The target was an MmcQ/YjbR family DNA-binding protein from Actinomycetes.

Target sequence: MNGKALQGTAQKRAEELPATTLYSFEPGWEAARVVDKWFMLMTEVPGRPVVIVKSRPDDALALCAAYADITPGYHMNKRHWITLAPGNSIDKKLVRDLVTESYRLVVGNLPKSRRPVDPMRFGTG

Starting minibinder, 91 residues: GLEEDIAFFKRLAKVVIRLSDKNDSTELDQAISYLNLNIDALKELLENGGSEEEVEAVKRKLRGRLAQHDEYLRAQGNPELARFLDEAKRR

Predicted structure:
Amino acid sequence: MNGKALQGTAQKRAEELPATTLYSFEPGWEAARVVDKWFMLMTEVPGRPVVIVKSRPDDALALCAAYADITPGYHMNKRHWITLAPGNSIDKKLVRDLVTESYRLVVGNLPKSRRPVDPMRFGTG
Amino acid sequence: GLEEDIAFFKRLAKVVIRLSDKNDSTELDQAISYLNLNIDALKELLENGGSEEEVEAVKRKLRGRLAQHDEYLRAQGNPELARFLDEAKRR
């Protein structure tokens, strides 16, 4: 998938998730956040639009090994974050699923009283 | 100098990364991102001969981002991090 499709897919999915706000936190950098916690970043690594999402450490290792277009998180903790780049190894469904999973992880780390949704039940249907 | 400041902020970032490896925290992740972004900006100024005014603007931004996370970072109870945070205010 191309870079415009990659970022457009990720942004559309993030906007569908409850209590999400998108904003520019630095020139050339956008983030999606829930209760002020980032779950998705978008930037351009010279000539390459990318999407950066949170992942469990074991999943991050497996995804980076399985997908040519997935690498450790750019400017983020590389144990917890992955970078999705344009290319032929990823598609719209995978991008949407990874954005959703990142959201669930971030919401799951919020104090229970601050969670907009139950992360154990969200997106299970 | 600028090289020394870059080296200092890189060491501070490494401490925060080690904490993030042990304790899954999105606030630590956000602090790491701001450190890396501004360290890269300082490195570009070093390589390209940036003015003293440009360097100070980036350092002021970096200190401001550290201030946003100061209470949370100190609450981690790491004495080394607390010393780095105190020193960062003087750079």

All structures and outcomes described here were predicted by computer, and none was confirmed by experiment.

## Mutant 1: Q30V/Y34F

With Q30V/Y34F in the binder, affinity for the target was predicted to fall. In helix 2, Q30 had rested against target W38 and hydrogen-bonded to its backbone, and valine kept only the packing. Y34 had lain against target F25 and W38, whereas phenylalanine found no lasting partner. Binder R65 also lost its bond to the backbone of target F25. Both mutations removed polar groups, but their effects could not be separated. The starting design remained the parent.

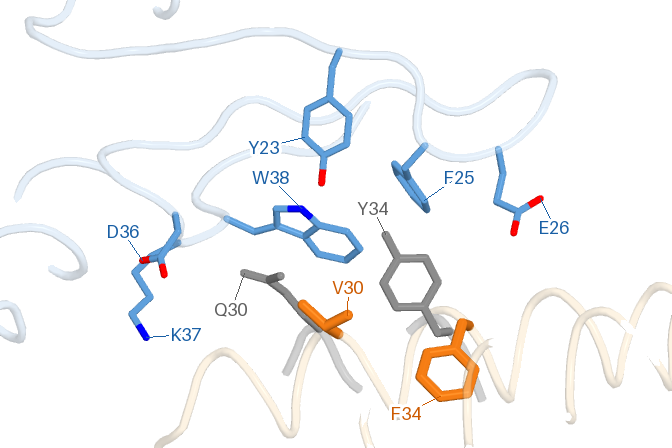
Q30V/Y34F near target F25 and W38, with old side chains in gray, new ones in orange and target residues in blue. Only one of the repeated predictions is pictured each time, with dashes for its possible hydrogen bonds; the text goes by what most predictions agree on, which may be fewer bonds.

## Mutant 2: D29H

Introducing D29H decreased the predicted affinity. The helix 2 aspartate had formed a salt bridge with target K54 and a hydrogen bond with target W81. Histidine lay against target W38, M76 and W81 but made neither polar link, and binder D21, S33 and Y34 lost some packing. The ring was apparently a poor exchange for a carboxylate facing a lysine, and D29 was retained.

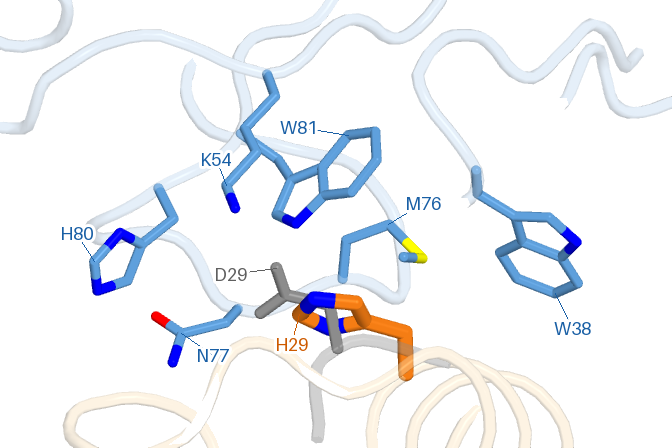
D29H among target W38, K54, M76 and W81.

## Mutant 3: N36S

Predicted affinity after N36S was essentially unchanged. N36, in helix 2, had packed against target H75 and hydrogen-bonded to its backbone. Serine also touched and bonded to that histidine, suggesting that a smaller neutral polar group could serve. Elsewhere, the backbone of binder S20 gained a bond to target H80, while binder D40 lost its bond to target H75. The parent was kept.

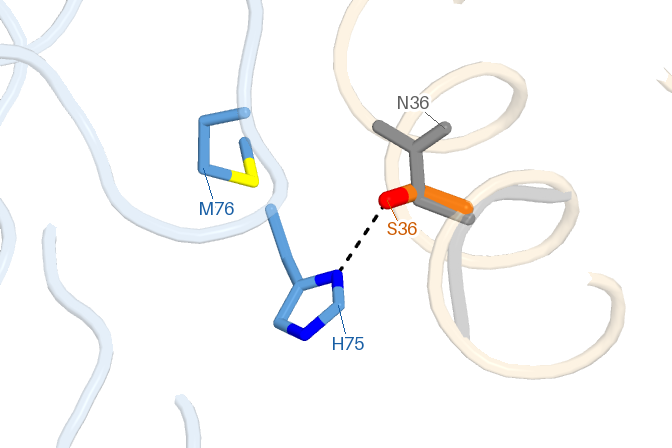
N36S beside target H75 and M76.

## Mutant 4: L37I/D40H

The computed verdict on L37I/D40H was improved binding. In helix 2, isoleucine met the same target residues as leucine: F25, E26, W29 and H75. One turn along, histidine replaced the aspartate's hydrogen bond to target H75 with packing. The β-branched side chain may have fitted this largely aromatic patch better, or removing a negative charge may have helped near target E26, but neither mutation was tested alone. The double mutant became the parent.

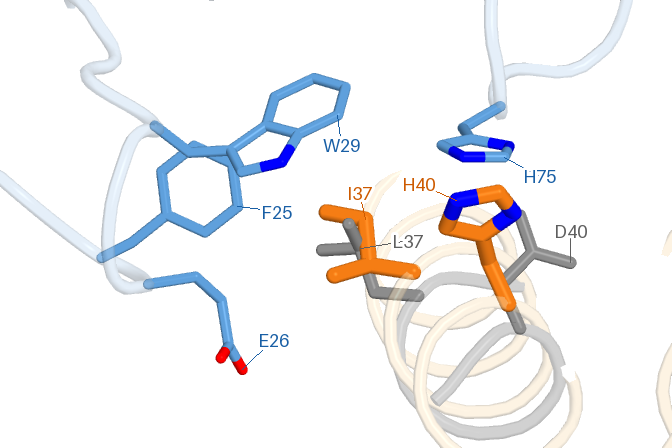
L37I/D40H with target F25, E26, W29 and H75.

## Mutant 5: S25N

Incorporating S25N did not appreciably alter the predicted affinity. Neither serine nor asparagine at this binder loop position made a persistent contact with the target, which probably explained why the exchange mattered so little. It was not carried forward.

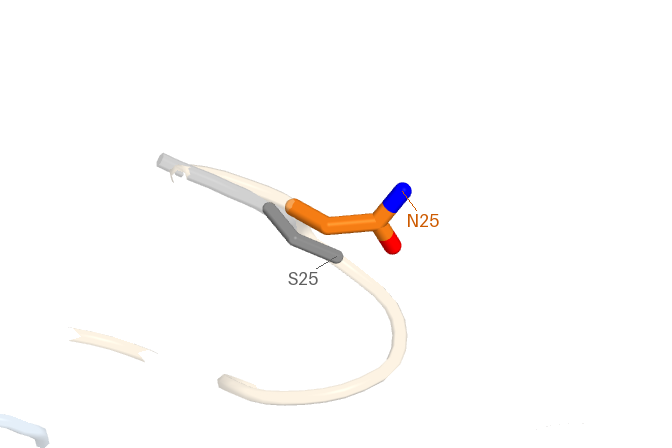
S25N, with no target residue near enough to be drawn.

## Mutant 6: R65F

The prediction placed R65F below the parent. From helix 3, arginine had formed a salt bridge with target E26 and a hydrogen bond to the backbone of target F25. Phenylalanine could supply neither and did not settle on the target. Binder Q30 also lost its bond to the target W38 backbone, and binder Y34 its packing against target E26. The site seemed to call for a charged hydrogen-bond donor, and R65 stayed.

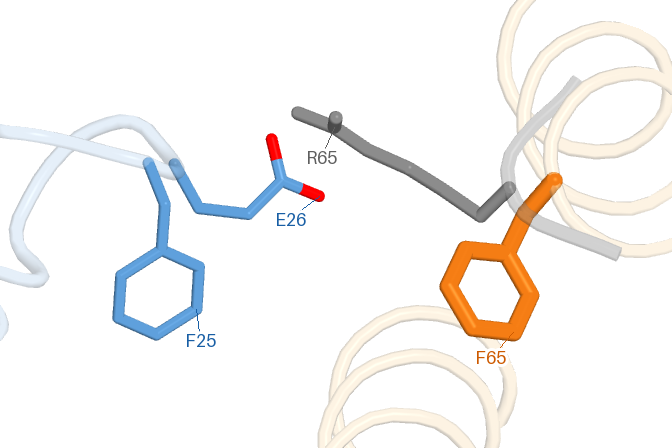
R65F near target F25 and E26.

## Mutant 7: I37R/R65I

With I37R/R65I in the binder, affinity was predicted to fall sharply. R37 still lay against target F25, W29 and H75 and gained a salt bridge to target E26. However, I65 lost both of the old arginine's links, binder K61 lost its own bridge to target E26, and binder T26 and Y34 shed some packing. The new ion pair apparently could not replace those from helix 3, although the cost of R37 alone was unknown. Both mutations were discarded.

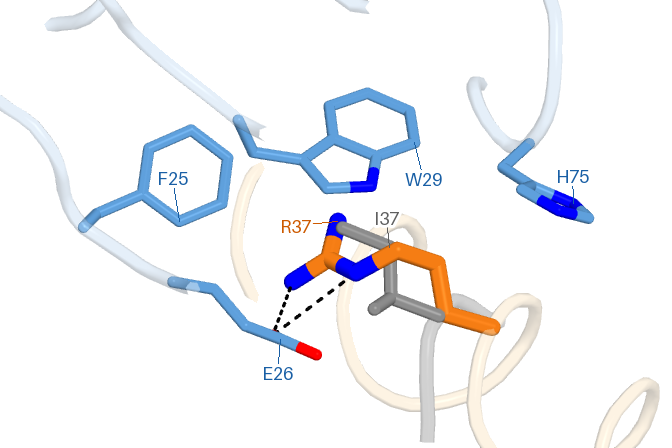
I37R among target F25, E26, W29 and H75.

## Mutant 8: N36L

Introducing N36L lowered the modelled affinity. Leucine preserved the packing against target H75 but could not hydrogen-bond to its backbone, and binder S33 took up such a bond instead. Since serine had been tolerated, the result suggested that position 36 needed a polar group of its own. The parent was unchanged.

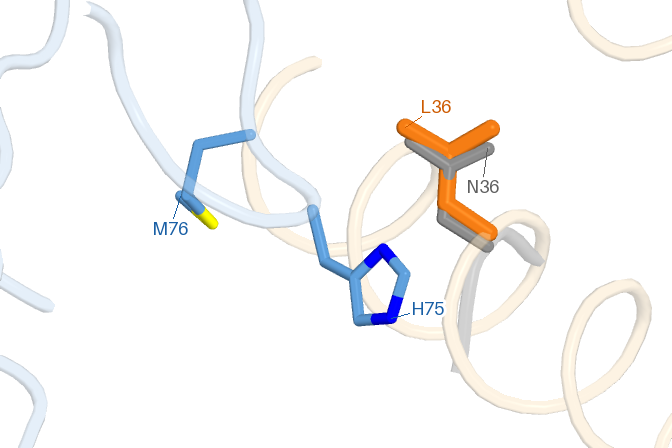
N36L beside target H75 and M76.

## Mutant 9: I17Q

Predicted affinity after I17Q was reduced. The helix 1 isoleucine had only grazed target N77, whereas glutamine hydrogen-bonded to it, so the contacts did not explain the decline. One possibility was that the hydrophobic side chain supported the binder's own helical packing. I17 was retained.

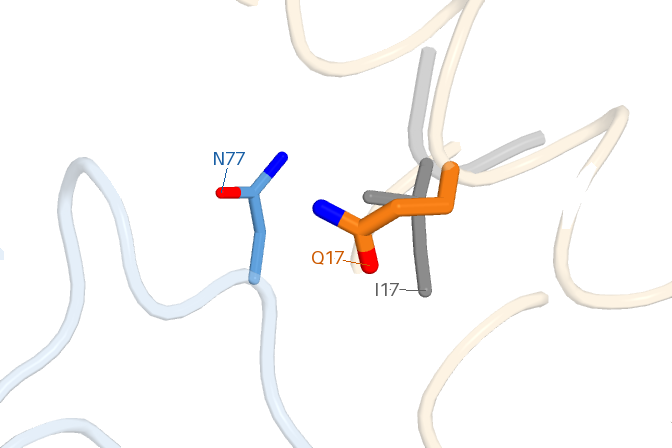
I17Q next to target N77.

## Mutant 10: D21K

The computed verdict on D21K was weaker binding. In helix 1, aspartate had hydrogen-bonded to target N77 and rested against target R79, while lysine merely brushed the arginine. Binder I32 shifted from target M76 to N77, and binder D24 and D29 gained contacts with target H80 and N77, respectively. These gains probably failed to offset the lost bond and a positive charge placed beside an arginine. D21 stayed.

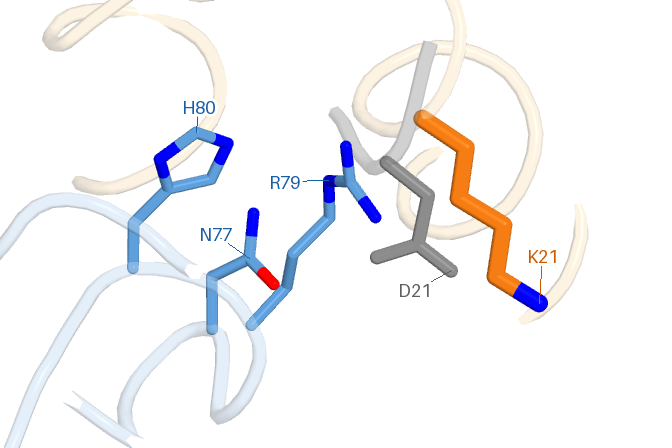
D21K near target N77, R79 and H80.

## Mutant 11: N36D

Incorporating N36D reduced the expected affinity. Aspartate still touched and hydrogen-bonded to target H75, but the bond to its backbone passed to binder S33, and binder I32 lost contact with target M76. Aspartate resembles asparagine in shape but is charged and lacks the amide donor. Together with the serine and leucine mutants, this pointed to a preference for a neutral hydrogen-bond donor. N36 was kept.

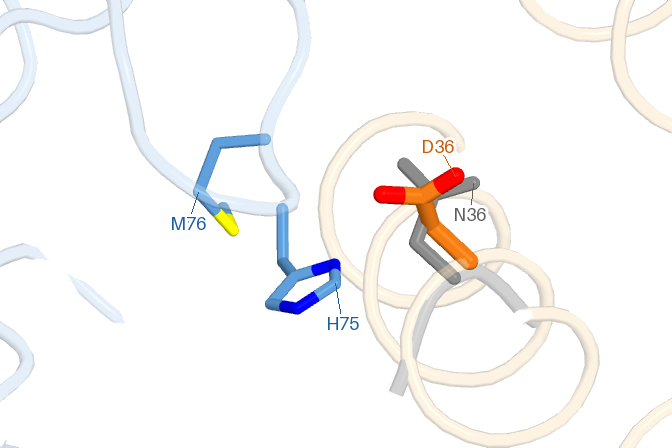
N36D beside target H75 and M76.

## Mutant 12: D24Y/D29I

The prediction placed D24Y/D29I far below the parent. Binder D24, in the loop, and D29 had both formed salt bridges with target K54, while hydrogen-bonding to target N109 and W81, respectively. The mutant could not be positioned reliably on the target, so its contacts were unknown. Removing both carboxylates around the lysine was a plausible cause, and neither mutation was adopted.

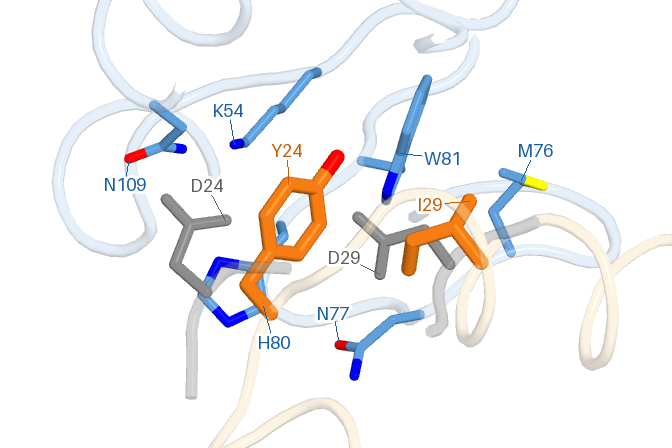
D24Y/D29I with target K54, W81 and N109.

## Mutant 13: D29G

With D29G in the binder, affinity was predicted to drop steeply. Glycine gave up the salt bridge to target K54 and the hydrogen bond and packing with target W81, leaving only a glancing contact with target M76. Binder S20 and D24 gained contacts with target H80, to little avail. Histidine had at least preserved packing, which may explain its milder penalty, and glycine may also have destabilized helix 2. The parent stood.

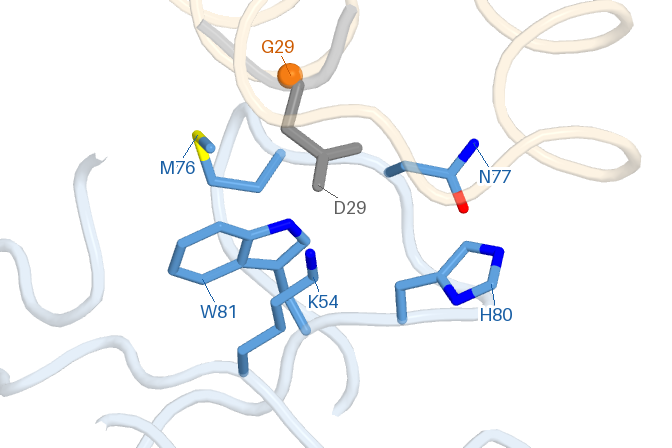
D29G among target K54, M76, H80 and W81.

## Mutant 14: S20Q

Introducing S20Q decreased the computed affinity. Glutamine kept the helix 1 serine's hydrogen bond to target N77 and added packing against target N77 and H80. In helix 2, however, binder T26 lost contact with target W38, and binder Q30 moved its bond from the backbone of target W38 to that of D36. The larger side chain may have shifted how the binder sat. S20 was retained.

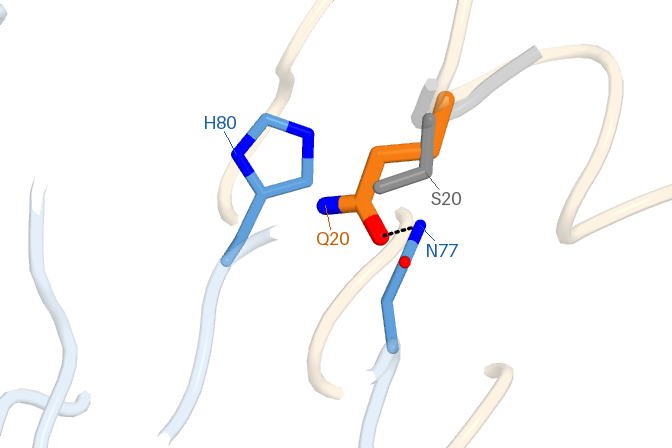
S20Q near target N77 and H80.

## Mutant 15: T26S

Predicted affinity after T26S was improved. At the start of helix 2, threonine had packed against target K37 and W38. Serine stayed against the lysine and hydrogen-bonded to the tryptophan's backbone, while binder Q30 moved its bond from there to the backbone of target D36. That move had also occurred with S20Q, so the serine's new bond was the likelier benefit, perhaps made possible by removing the methyl group. This mutant became the parent, now carrying T26S/L37I/D40H.

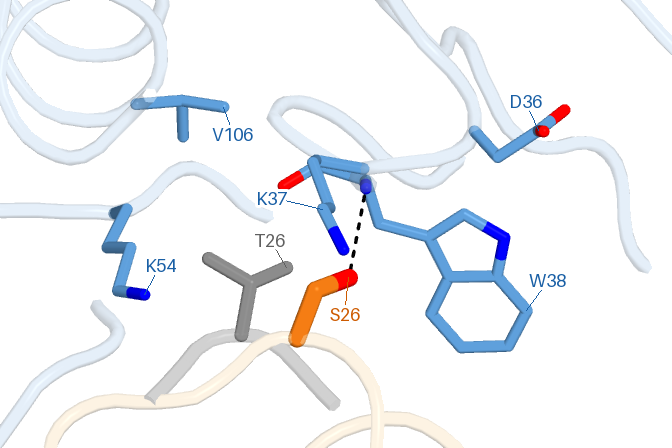
T26S with target D36, K37 and W38.

## Mutant 16: Y34M

The computed verdict on Y34M was little change in binding. In the parent, this helix 2 tyrosine lay against target F25 and E26, whereas methionine scarcely reached the phenylalanine. The ring's packing therefore seemed to contribute little in this background. The mutation was not carried forward.

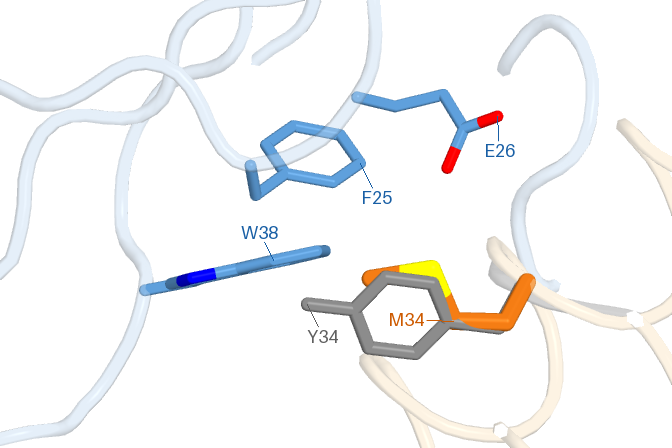
Y34M near target F25, E26 and W38.

## Mutant 17: E27D

Incorporating E27D left the modelled affinity about the same. Both glutamate and the shorter aspartate formed a salt bridge from helix 2 to target K37, suggesting that charge mattered more than reach. The parent kept E27.

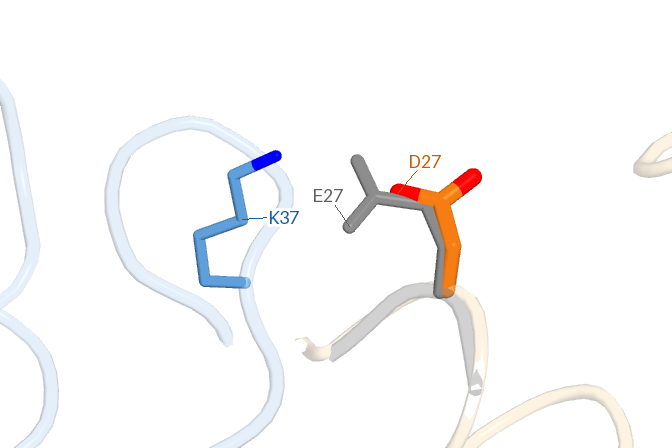
E27D beside target K37.

## Mutant 18: D21S/E27R

The prediction placed D21S/E27R below the parent. S21 still hydrogen-bonded to target N77, and its backbone bonded to target R79, but the packing and salt bridge that the parent's D21 made with that arginine were gone. R27 lost the bridge to target K37 and found no replacement. Each mutation removed an acid facing a basic residue, so either could have been responsible. Neither was kept.

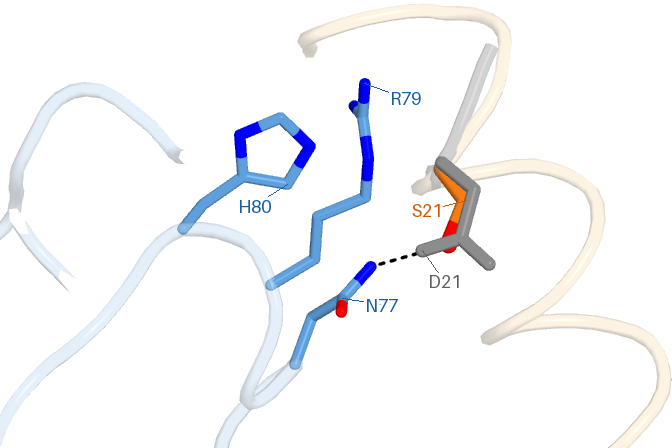
D21S near target N77, R79 and H80.

## Mutant 19: Q30R

With Q30R in the binder, affinity was predicted to fall. Arginine preserved the packing against target W38 and the bond to the target D36 backbone, and it added a salt bridge to that aspartate. Binder S26 and I37 also gained contacts. However, binder E27 lost its bridge to target K37, and binder Y34 its packing against target E26. The new ion pair may have cost more in neighbouring interactions than it returned, and Q30 stayed.

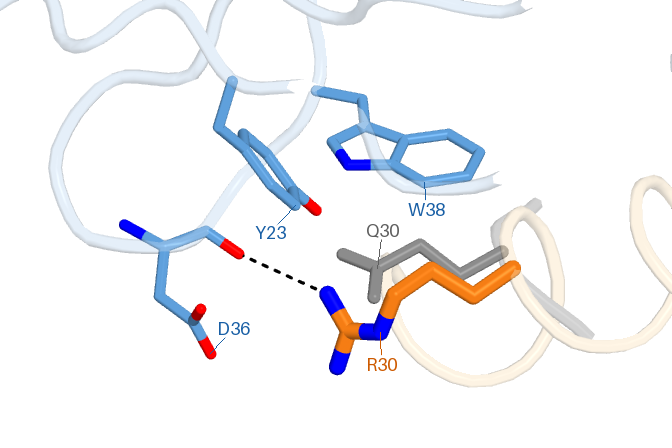
Q30R with target Y23, D36 and W38.

## The final design

The best design was mutant 15, carrying T26S/L37I/D40H. It was predicted to bind far better than the starting design, and its interface was modelled with confidence.

Final sequence: GLEEDIAFFKRLAKVVIRLSDKNDSSELDQAISYLNINIHALKELLENGGSEEEVEAVKRKLRGRLAQHDEYLRAQGNPELARFLDEAKRR

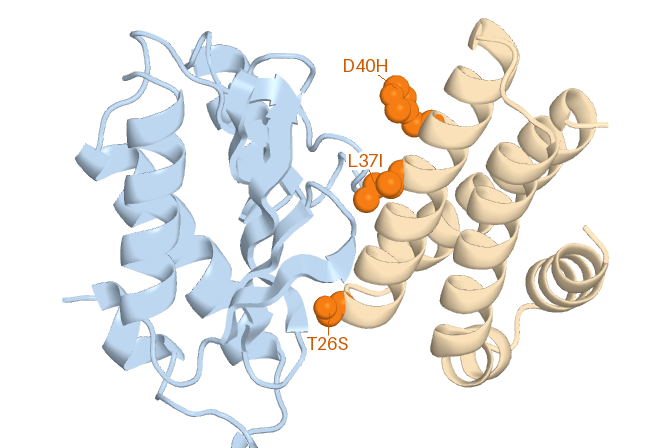
The final complex, with the target in pale blue, the binder in pale orange and the T26S/L37I/D40H side chains as orange spheres.

## What the target wanted

The predictions favored complementary charges: binder D24 and D29 at target K54, binder D21 at target R79, either acid at binder position 27 for target K37, and binder K61 and R65 at target E26. The evidence was strongest for binder D29, which also engaged target W81 and tolerated none of the replacements tried.

Along helix 2, they favored serine at position 26 and glutamine at 30 to bond with the target backbone, and a neutral donor, asparagine or serine, at 36 beside target H75. Binder I37 and H40 were favored as a pair against the patch formed by target F25, W29 and H75. In helix 1, isoleucine at 17 and serine at 20 were each preferred to glutamine. Binder positions 25 and 34 accepted asparagine and methionine, respectively.

The predictions disfavored removing or reversing paired charges, replacing hydrogen-bonding side chains with hydrophobic ones, and placing an acid at binder position 36. They also argued against the longer side chains tried at binder positions 20 and 30, which gained contacts of their own while others were lost.